# Shaping a nanobody against a DUF3060 domain

A lone methionine stands out among the small and charged residues at this binding site. The target is a DUF3060 domain-containing protein from Roseateles, possibly just one domain of it, and the binder is a nanobody. All structures and binding outcomes here are computed predictions, not assay measurements.

Target: MICTIAIAALPLSVHAQPKGVGAIEVNDKVISISGNGHQRTFPCNGRKLEVMGSDHVVTTTGECSHVDVSGANNTVNTAIQAKGVLEVAGANQKVNWKAAGEIRQEISGSDHRIVRVP

Starting nanobody: QVQLVESGGGLVQAGGSLRLSCAASGSIFNIISMGWYRQAPGKQRELVAAIFSKGFTAYADSVKGRFTISRDNAKNTVYLQMNSLKPGDTAVYYCNLRLYRPGPSIFYWGQGTQVTVSS

Predicted starting complex, target first:
């Protein structure tokens, strides 16, 4: 019995890993992530964070004044200024947020996991 | 100041197709997204699909590959093509328009259209 372990002529799937597509726009007022599958970290520096589309994983450092997570299956880890705004809309959004004070929350859609963290 | 007019719902057998339409009119500018949510009896209203102003889309996992959202920007109209319908797709389908403003955004909803999928 000859057990030839074929040298895996597996197609190289390295470039088949999901990569983000869609516009990322960053200026002194907004960080806007659009499209699908972006995995990014930004210093928020009091800006608005917009995460729009699907399957994004976004982390911020510093505080945002406004965080908007819209679409499906996005994961956001962020900090929000006191009296800031958190909007979450769509499906299956996962948001871990922290703040030193009260914020306003506007939540629509379903199956979200929105958790204030220390 | 915004009106959403839905059409295209109805009764269809499992495996069939329907196309929903929603036309938005009135003071419409700074669109974030248009989309469709649905609600079955005893359940929360859930996202089905959304199309963003830049053209990219988001879908609930339960409908991916079967439903397609599209938009006619000239008419501010959004469509939902629903293929391979299942009894679990039975629900009232609501059109949604989301508009930008300096604070929290504004959501508008249609009256809903019934979709019933029989086995």

Numbering is sequential along each chain and follows no antibody scheme. Mutations are always in the binder. Each variant is made from and compared with the reference, the best design so far, which changes only when a variant beats it.

## 1. I32R and F56E

Q: Binder Ile32 in CDR1 rests on target Met52, and binder Phe56 in CDR2 covers target Ser34 and Gly35. Are I32R and F56E a help, a hindrance or neither?

A: A large hindrance to predicted binding. Arg32 still meets target Met52, adding a salt bridge to Asp68 and a hydrogen bond to Ser70, while Glu56 keeps the old contacts. Burying new charges may cost more than these bonds repay.

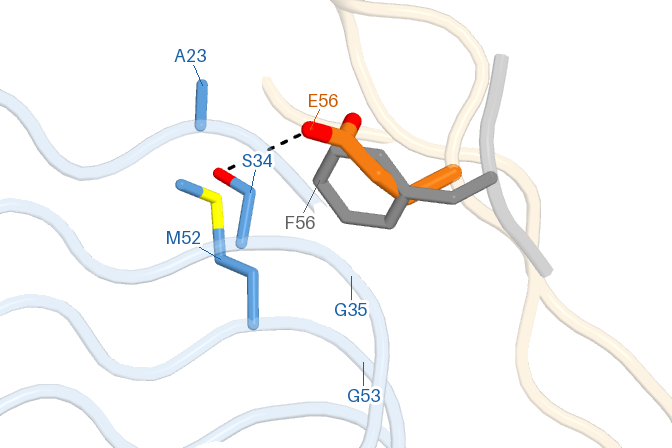
F56E beside target Ser34, Gly35 and Met52, with the old side chain gray, the new one orange and target residues blue. Throughout, dashed lines are the polar contacts of just the one model drawn; the discussion ignores those that don't recur across predictions.

## 2. S105T and F107N

Q: In CDR3, binder Ser105 hydrogen-bonds to target Glu87, and binder Phe107 lies against target Ala89. Do S105T and F107N improve affinity?

A: No, predicted affinity drops. Thr105 preserves the hydrogen bonds, but Asn107 finds no lasting partner, and binder Pro104 leaves target Glu106. Losing the ring may loosen the loop.

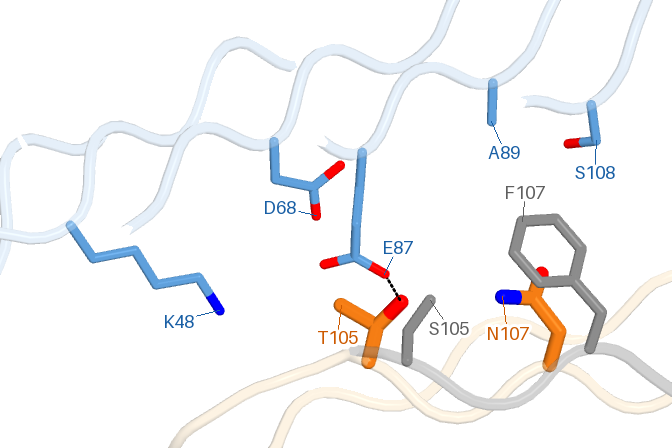
S105T and F107N near target Glu87 and Ala89.

## 3. K54Y and F107L

Q: Binder Lys54 in CDR2 forms a salt bridge with target Glu25, and binder Phe107 touches target Ala89. Would binding be better or worse after K54Y and F107L?

A: Much worse, by prediction, and the model cannot place the nanobody reliably. Tyrosine lacks the charge to complement target Glu25, but either mutation could be responsible.

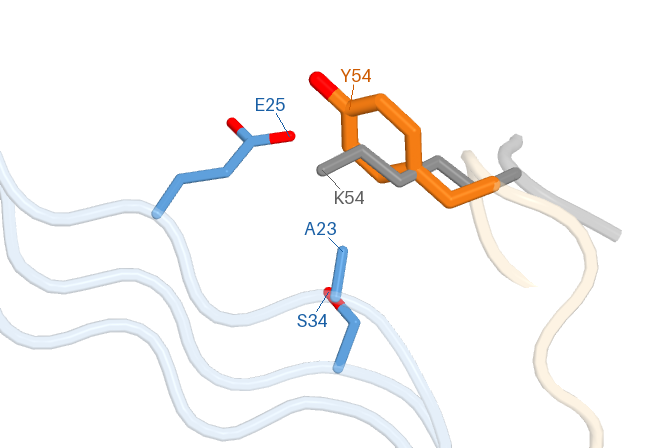
K54Y, laid onto the reference pose, near target Glu25 and Ser34.

## 4. F56L and R98N

Q: Binder Phe56 covers target Ser34 and Gly35. Binder Arg98 in CDR3 forms salt bridges with target Asp68 and Glu87 and hydrogen-bonds to Ser70. True or false: F56L and R98N weaken binding.

A: True, predicted binding is far weaker, with no trustworthy pose. Short, neutral asparagine probably leaves the target's acidic pair unsatisfied, though Leu56 may contribute.

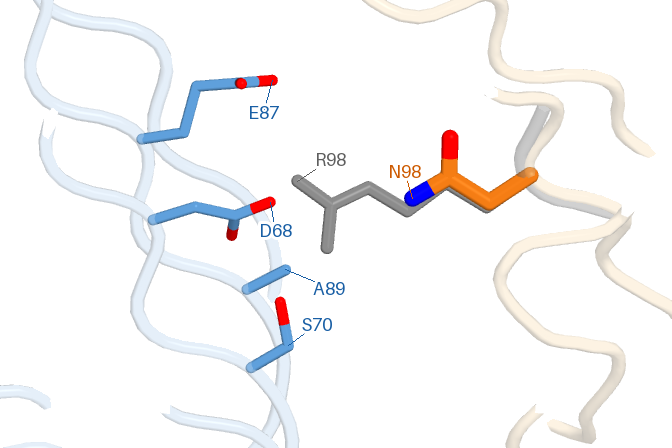
R98N, laid onto the reference pose, near target Asp68, Ser70 and Glu87.

## 5. F56Y and R98K

Q: With binder Phe56 on target Ser34 and Gly35, and binder Arg98 between the target's acids, what do F56Y and R98K do?

A: Nothing notable; predicted binding holds steady, so the reference stays. Tyr56 adds contact with target Gly22 and a hydrogen bond to the Ala23 backbone. Lys98 holds target Asp68 and Ser70 but loses Glu87. Retaining the ring and the positive charge may be enough.

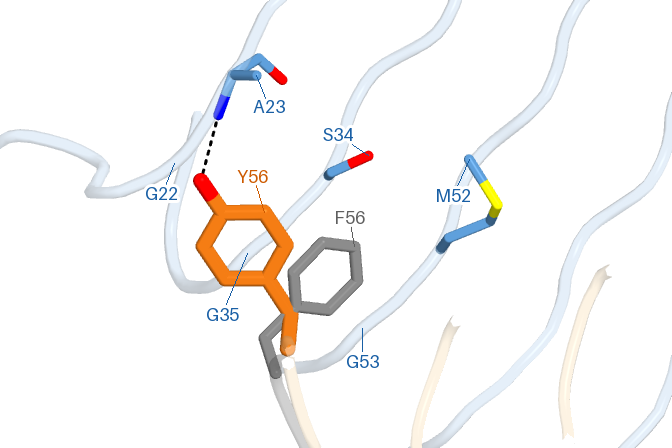
F56Y near target Gly22, Ala23, Ser34 and Gly35.

## 6. F29S and F107H

Q: Binder Phe29 in CDR1 has no lasting target contact, while binder Phe107 sits against target Ala89. What is the verdict on F29S and F107H?

A: A help to predicted binding, and this variant becomes the reference. Ser29 also stays clear of the target, and His107 only grazes target Ala89 and Ser108. The contacts do not explain the gain.

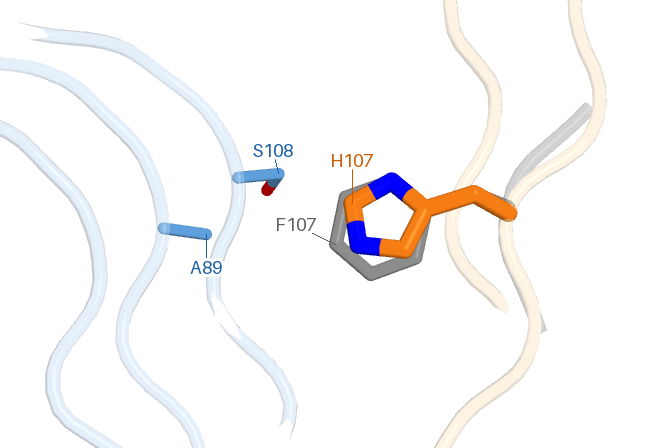
F107H near target Ala89 and Ser108.

## 7. F56N and Y100R

Q: Binder Phe56 now touches target Gly22, Ser34 and Gly35. Binder Tyr100 in CDR3 leans on target Glu50 and hydrogen-bonds to it. Do F56N and Y100R improve affinity?

A: Yes, predicted affinity improves, and both are carried forward. Asn56 stays against target Ser34 and Gly35 and hydrogen-bonds to the backbones of Gly35 and Met52. Arg100 forms a salt bridge with target Glu50, despite the like charge of nearby Lys48. Binder Lys54 also settles against target Ser34. An amide suits exposed backbone and arginine suits an acid, so either could help.

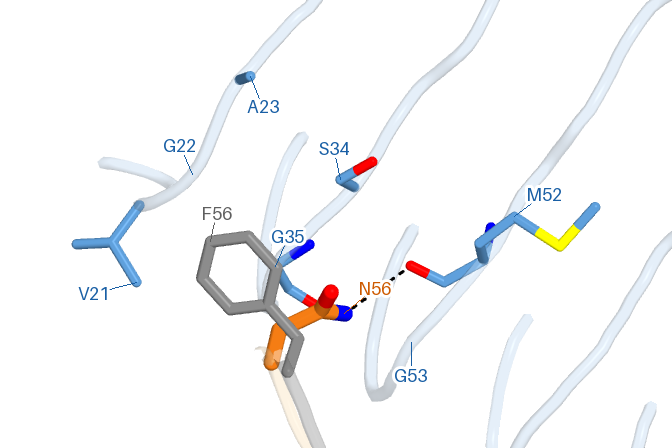
F56N near target Ser34, Gly35 and Met52.

## 8. R98L and P102D

Q: Binder Arg98 engages target Asp68, Ser70 and Glu87, while binder Pro102 in CDR3 skims target His66. Is binding better or worse after R98L and P102D?

A: Far worse in the prediction, which settles on no reliable pose. Leucine cannot pair with the acids, and Asp102 adds negative charge while removing a rigid proline. As in variant 4, a neutral residue at 98 accompanies a large loss.

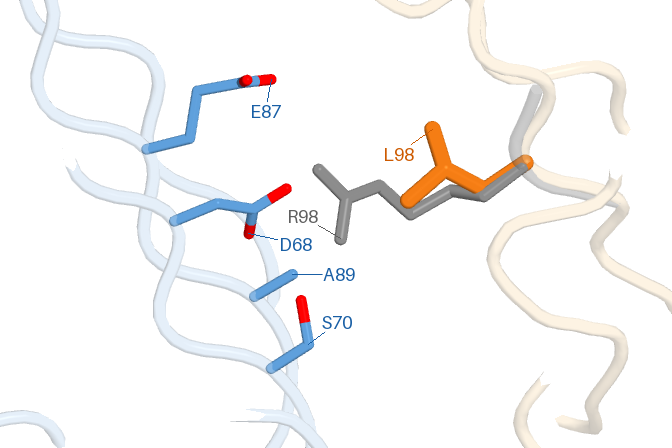
R98L, laid onto the reference pose, near target Asp68, Ser70 and Glu87.

## 9. N56V and P104Y

Q: Binder Asn56 bonds to the backbones of target Gly35 and Met52, and binder Pro104 in CDR3 rests against target Arg104. True or false: N56V and P104Y weaken binding.

A: True, predicted binding falls sharply and the pose becomes uncertain. Valine offers neither an amide nor a broad ring, and tyrosine could crowd CDR3. Their effects cannot be separated.

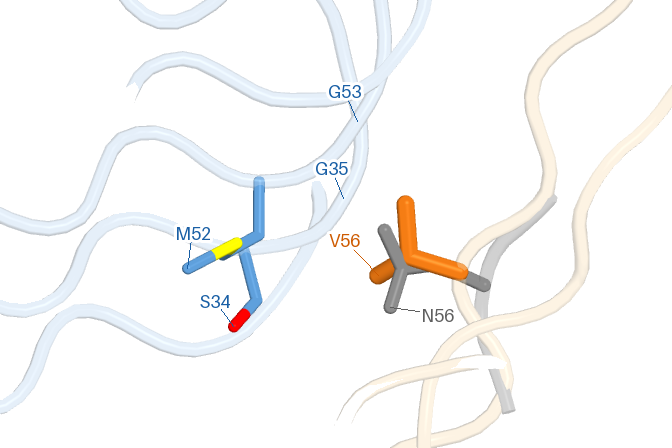
N56V, laid onto the reference pose, near target Ser34, Gly35 and Met52.

## 10. I31L and A58V

Q: Binder Ile31 in CDR1 makes no consistent target contact, and binder Ala58 in CDR2 meets target Gly71. What do I31L and A58V do?

A: Predicted binding stays about level, and neither is kept. Leu31 remains uninvolved, while Val58 reaches target Gly53 and Ser54 as well as Gly71. There seems to be room for valine, without an evident reward.

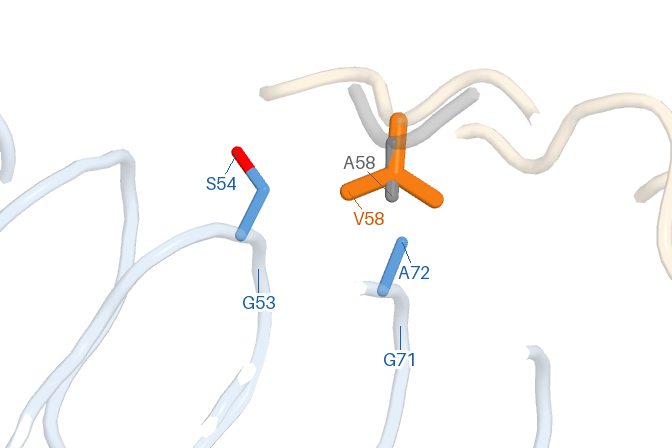
A58V near target Gly53, Ser54 and Gly71.

## 11. Y59H and P104M

Q: Binder Tyr59 in CDR2 brushes target Ala72, and binder Pro104 touches target Arg104. Are Y59H and P104M a help, a hindrance or neither?

A: Neither, really, by prediction, so the reference stands. His59 remains peripheral, while Met104 spreads across target Val85, Glu87, Arg104, Gln105 and Glu106. Its wider contact may be offset by the loss of proline's rigidity.

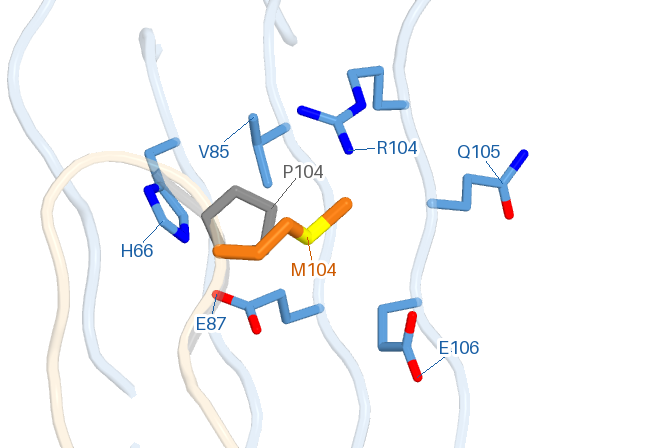
P104M near target Val85, Glu87, Arg104, Gln105 and Glu106.

## 12. F52Y and P104M

Q: Binder Phe52 in CDR2 nestles against target Met52, Gly53, Ser70 and Gly71, and binder Pro104 meets target Arg104. Do F52Y and P104M improve affinity?

A: No, predicted affinity drops steeply. Met104 sits as in variant 11. Tyr52 hydrogen-bonds to the target's Gly71 backbone but leaves Gly53, which binder Ala58 now touches. Binder Ile32 loses target Met52, and binder Arg98 loses target Ser70. Since P104M was tolerated alongside Y59H, the likelier cause is the added hydroxyl disturbing a close fit.

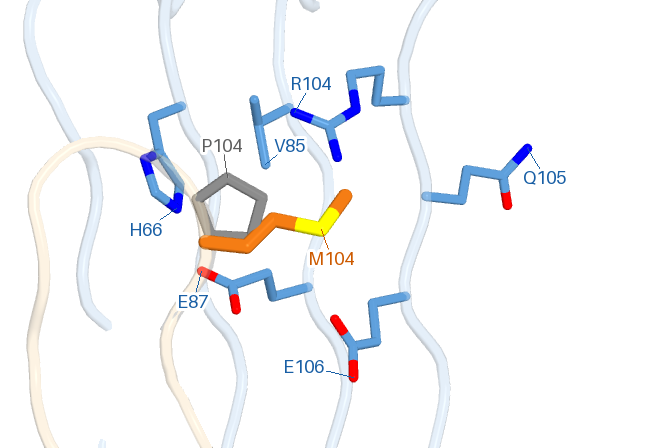
P104M near target Val85, Glu87, Arg104 and Glu106.

## 13. I32F and N56D

Q: Binder Ile32 contacts target Met52, and binder Asn56 bonds to the backbones of target Gly35 and Met52. Is binding better or worse after I32F and N56D?

A: Worse, the prediction says. Phe32 touches target Met52 and Ser70, while Asp56 retains only target Gly35. Binder Ala58 gains target Gly53, but binder Lys54 leaves target Ser34. Aspartate lacks asparagine's hydrogen-bond donor, which may matter, as may the bulk at 32.

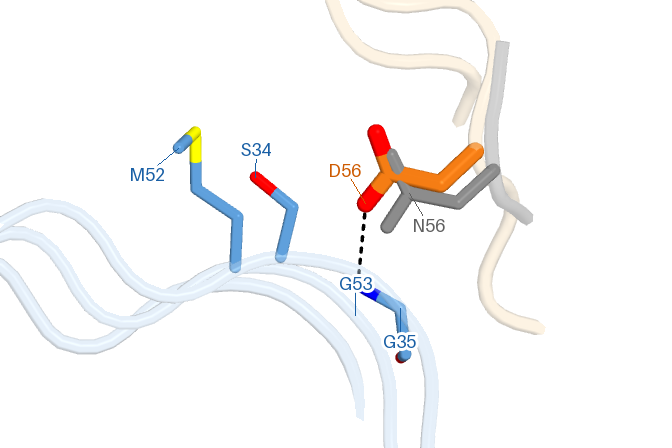
N56D near target Ser34, Gly35 and Met52.

## 14. A58I and R100H

Q: Binder Ala58 meets target Gly71, and binder Arg100 pairs with target Glu50 near Lys48. True or false: A58I and R100H weaken binding.

A: True, and the predicted loss is large. Ile58 adds target Gly53, but His100 hardly reaches target Lys48 or Glu50. Binder Tyr37 gains contact with target Gly90, while binder Phe52 loses target Gly71 and binder Asp61 loses its hydrogen bond to target Asn73. Both the missing salt bridge and crowding by isoleucine are plausible causes.

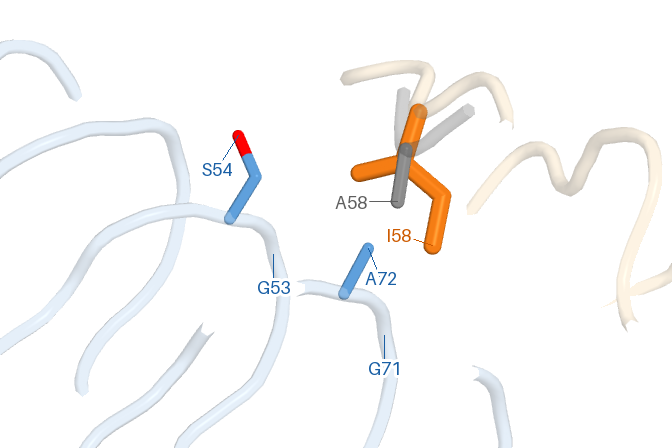
A58I near target Gly53 and Gly71.

## 15. G103R and H107L

Q: In CDR3, binder Gly103 lightly touches target His66 and Glu87, and binder His107 grazes target Ala89 and Ser108. What do G103R and H107L do?

A: They greatly weaken predicted binding. Arg103 meets target Val85 and hydrogen-bonds to the Lys83 backbone, Leu107 just brushes target Ser108, and binder Arg98 gains target Ala89. The contacts explain little; the loop may need glycine's flexibility or a ring at 107.

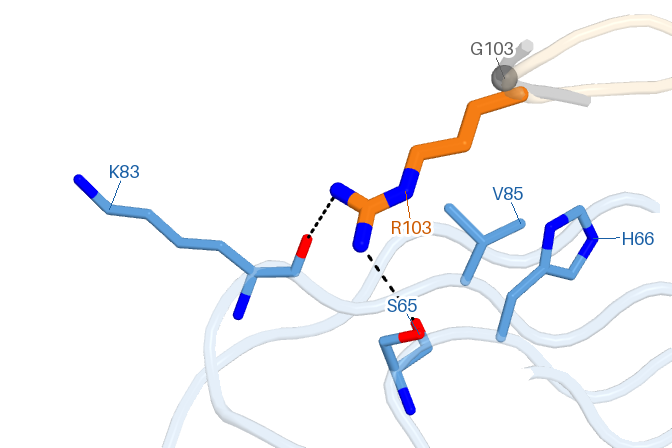
G103R near target His66, Lys83 and Val85.

## 16. N56F and R98K

Q: Binder Asn56 bonds to the target backbone at Gly35 and Met52, and binder Arg98 engages target Asp68, Ser70 and Glu87. What is the verdict on N56F and R98K?

A: Neither help nor hindrance is predicted, and the reference stays. Phe56 lies on target Gly22 and Gly35 without the hydrogen bonds, and binder Lys54 leaves target Ser34. Lys98 again keeps target Asp68 and Ser70. Asn56 thus seems dispensable, hinting that Arg100 matters in variant 7's gain.

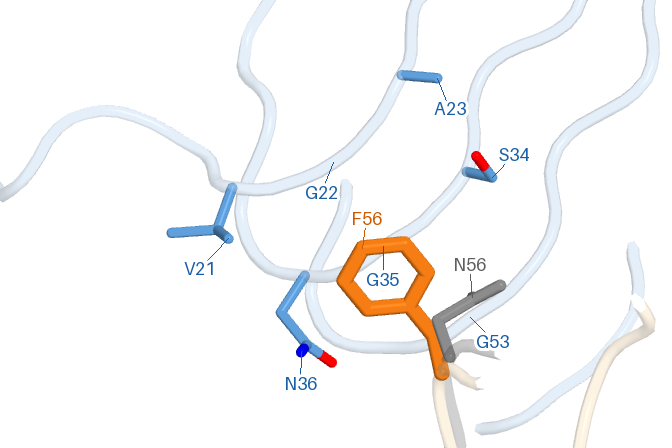
N56F near target Gly22, Ser34 and Gly35.

## 17. I32L and N56R

Q: Binder Ile32 rests on target Met52, and binder Asn56 fits against target Ser34 and Gly35. Do I32L and N56R improve affinity?

A: No, predicted affinity falls a long way. Leu32 leaves target Met52 and only skims Asp68 and Ser70, while Arg56 touches target Gly22 and Gly35 without hydrogen bonding. Binder Phe52 and Lys54 lose target Gly71 and Ser34 respectively, as binder Tyr37, Leu47 and Ala58 gain contacts. Lost packing or an unpaired charge may shift the whole fit.

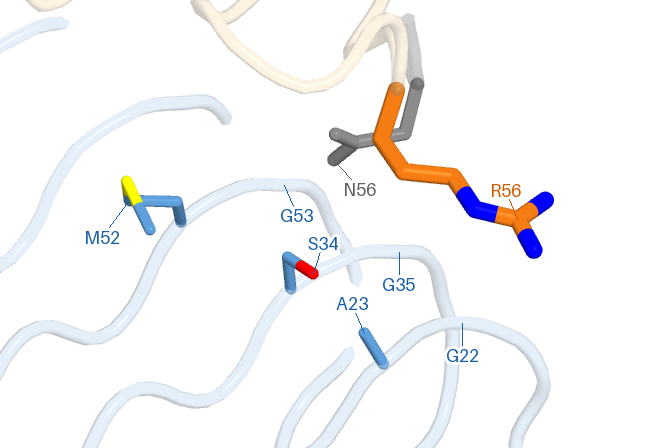
N56R near target Gly22, Ser34 and Gly35.

## The resulting design

The best design is variant 7, carrying F29S, F56N, Y100R and F107H. It is predicted to bind far better than the start, with a confidently modelled interface.

Final nanobody: QVQLVESGGGLVQAGGSLRLSCAASGSISNIISMGWYRQAPGKQRELVAAIFSKGNTAYADSVKGRFTISRDNAKNTVYLQMNSLKPGDTAVYYCNLRLRRPGPSIHYWGQGTQVTVSS

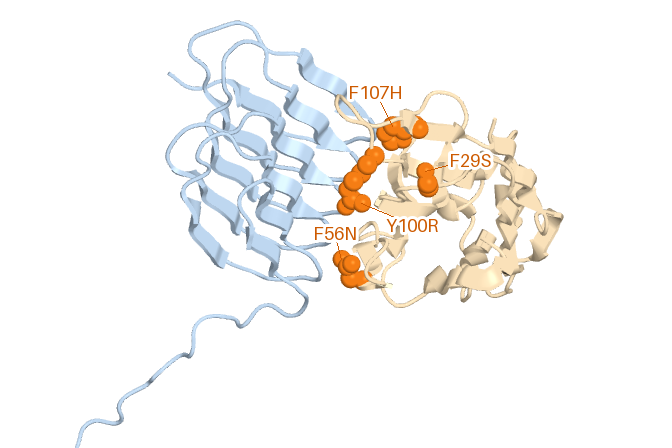
The final complex, with the target pale blue, the binder pale orange and side chains that differ from the start as orange spheres.

## What this target wants

The predictions favor positive charge facing the target's acids. Binder position 98 takes arginine or lysine against target Asp68 and Ser70, and binder Arg100 pairs with target Glu50. Binder Ser105 adds hydrogen bonds to target Glu87.

Around target Met52 and the neighboring glycines, they favor the close nonpolar fit of binder Ile32 and Phe52, with alanine or valine at 58. Binder position 56 accepts asparagine or an aromatic ring over target Gly35, with binder Lys54 alongside, and position 107 fares best with a ring. The framework supports these loops: binder Leu47 rests on target Gly90 and Ala91, while binder Tyr37 and Asp61 hydrogen-bond to the target's Gly90 backbone and Asn73 respectively.

Because mutations come in pairs, the warnings are tentative. The predictions disfavor a neutral residue at binder position 98, tyrosine at 52, replacing Ile32, a charged or aliphatic side chain at 56, and leucine at 107. They favor preserving the central fit and charge pairing over simply adding contacts.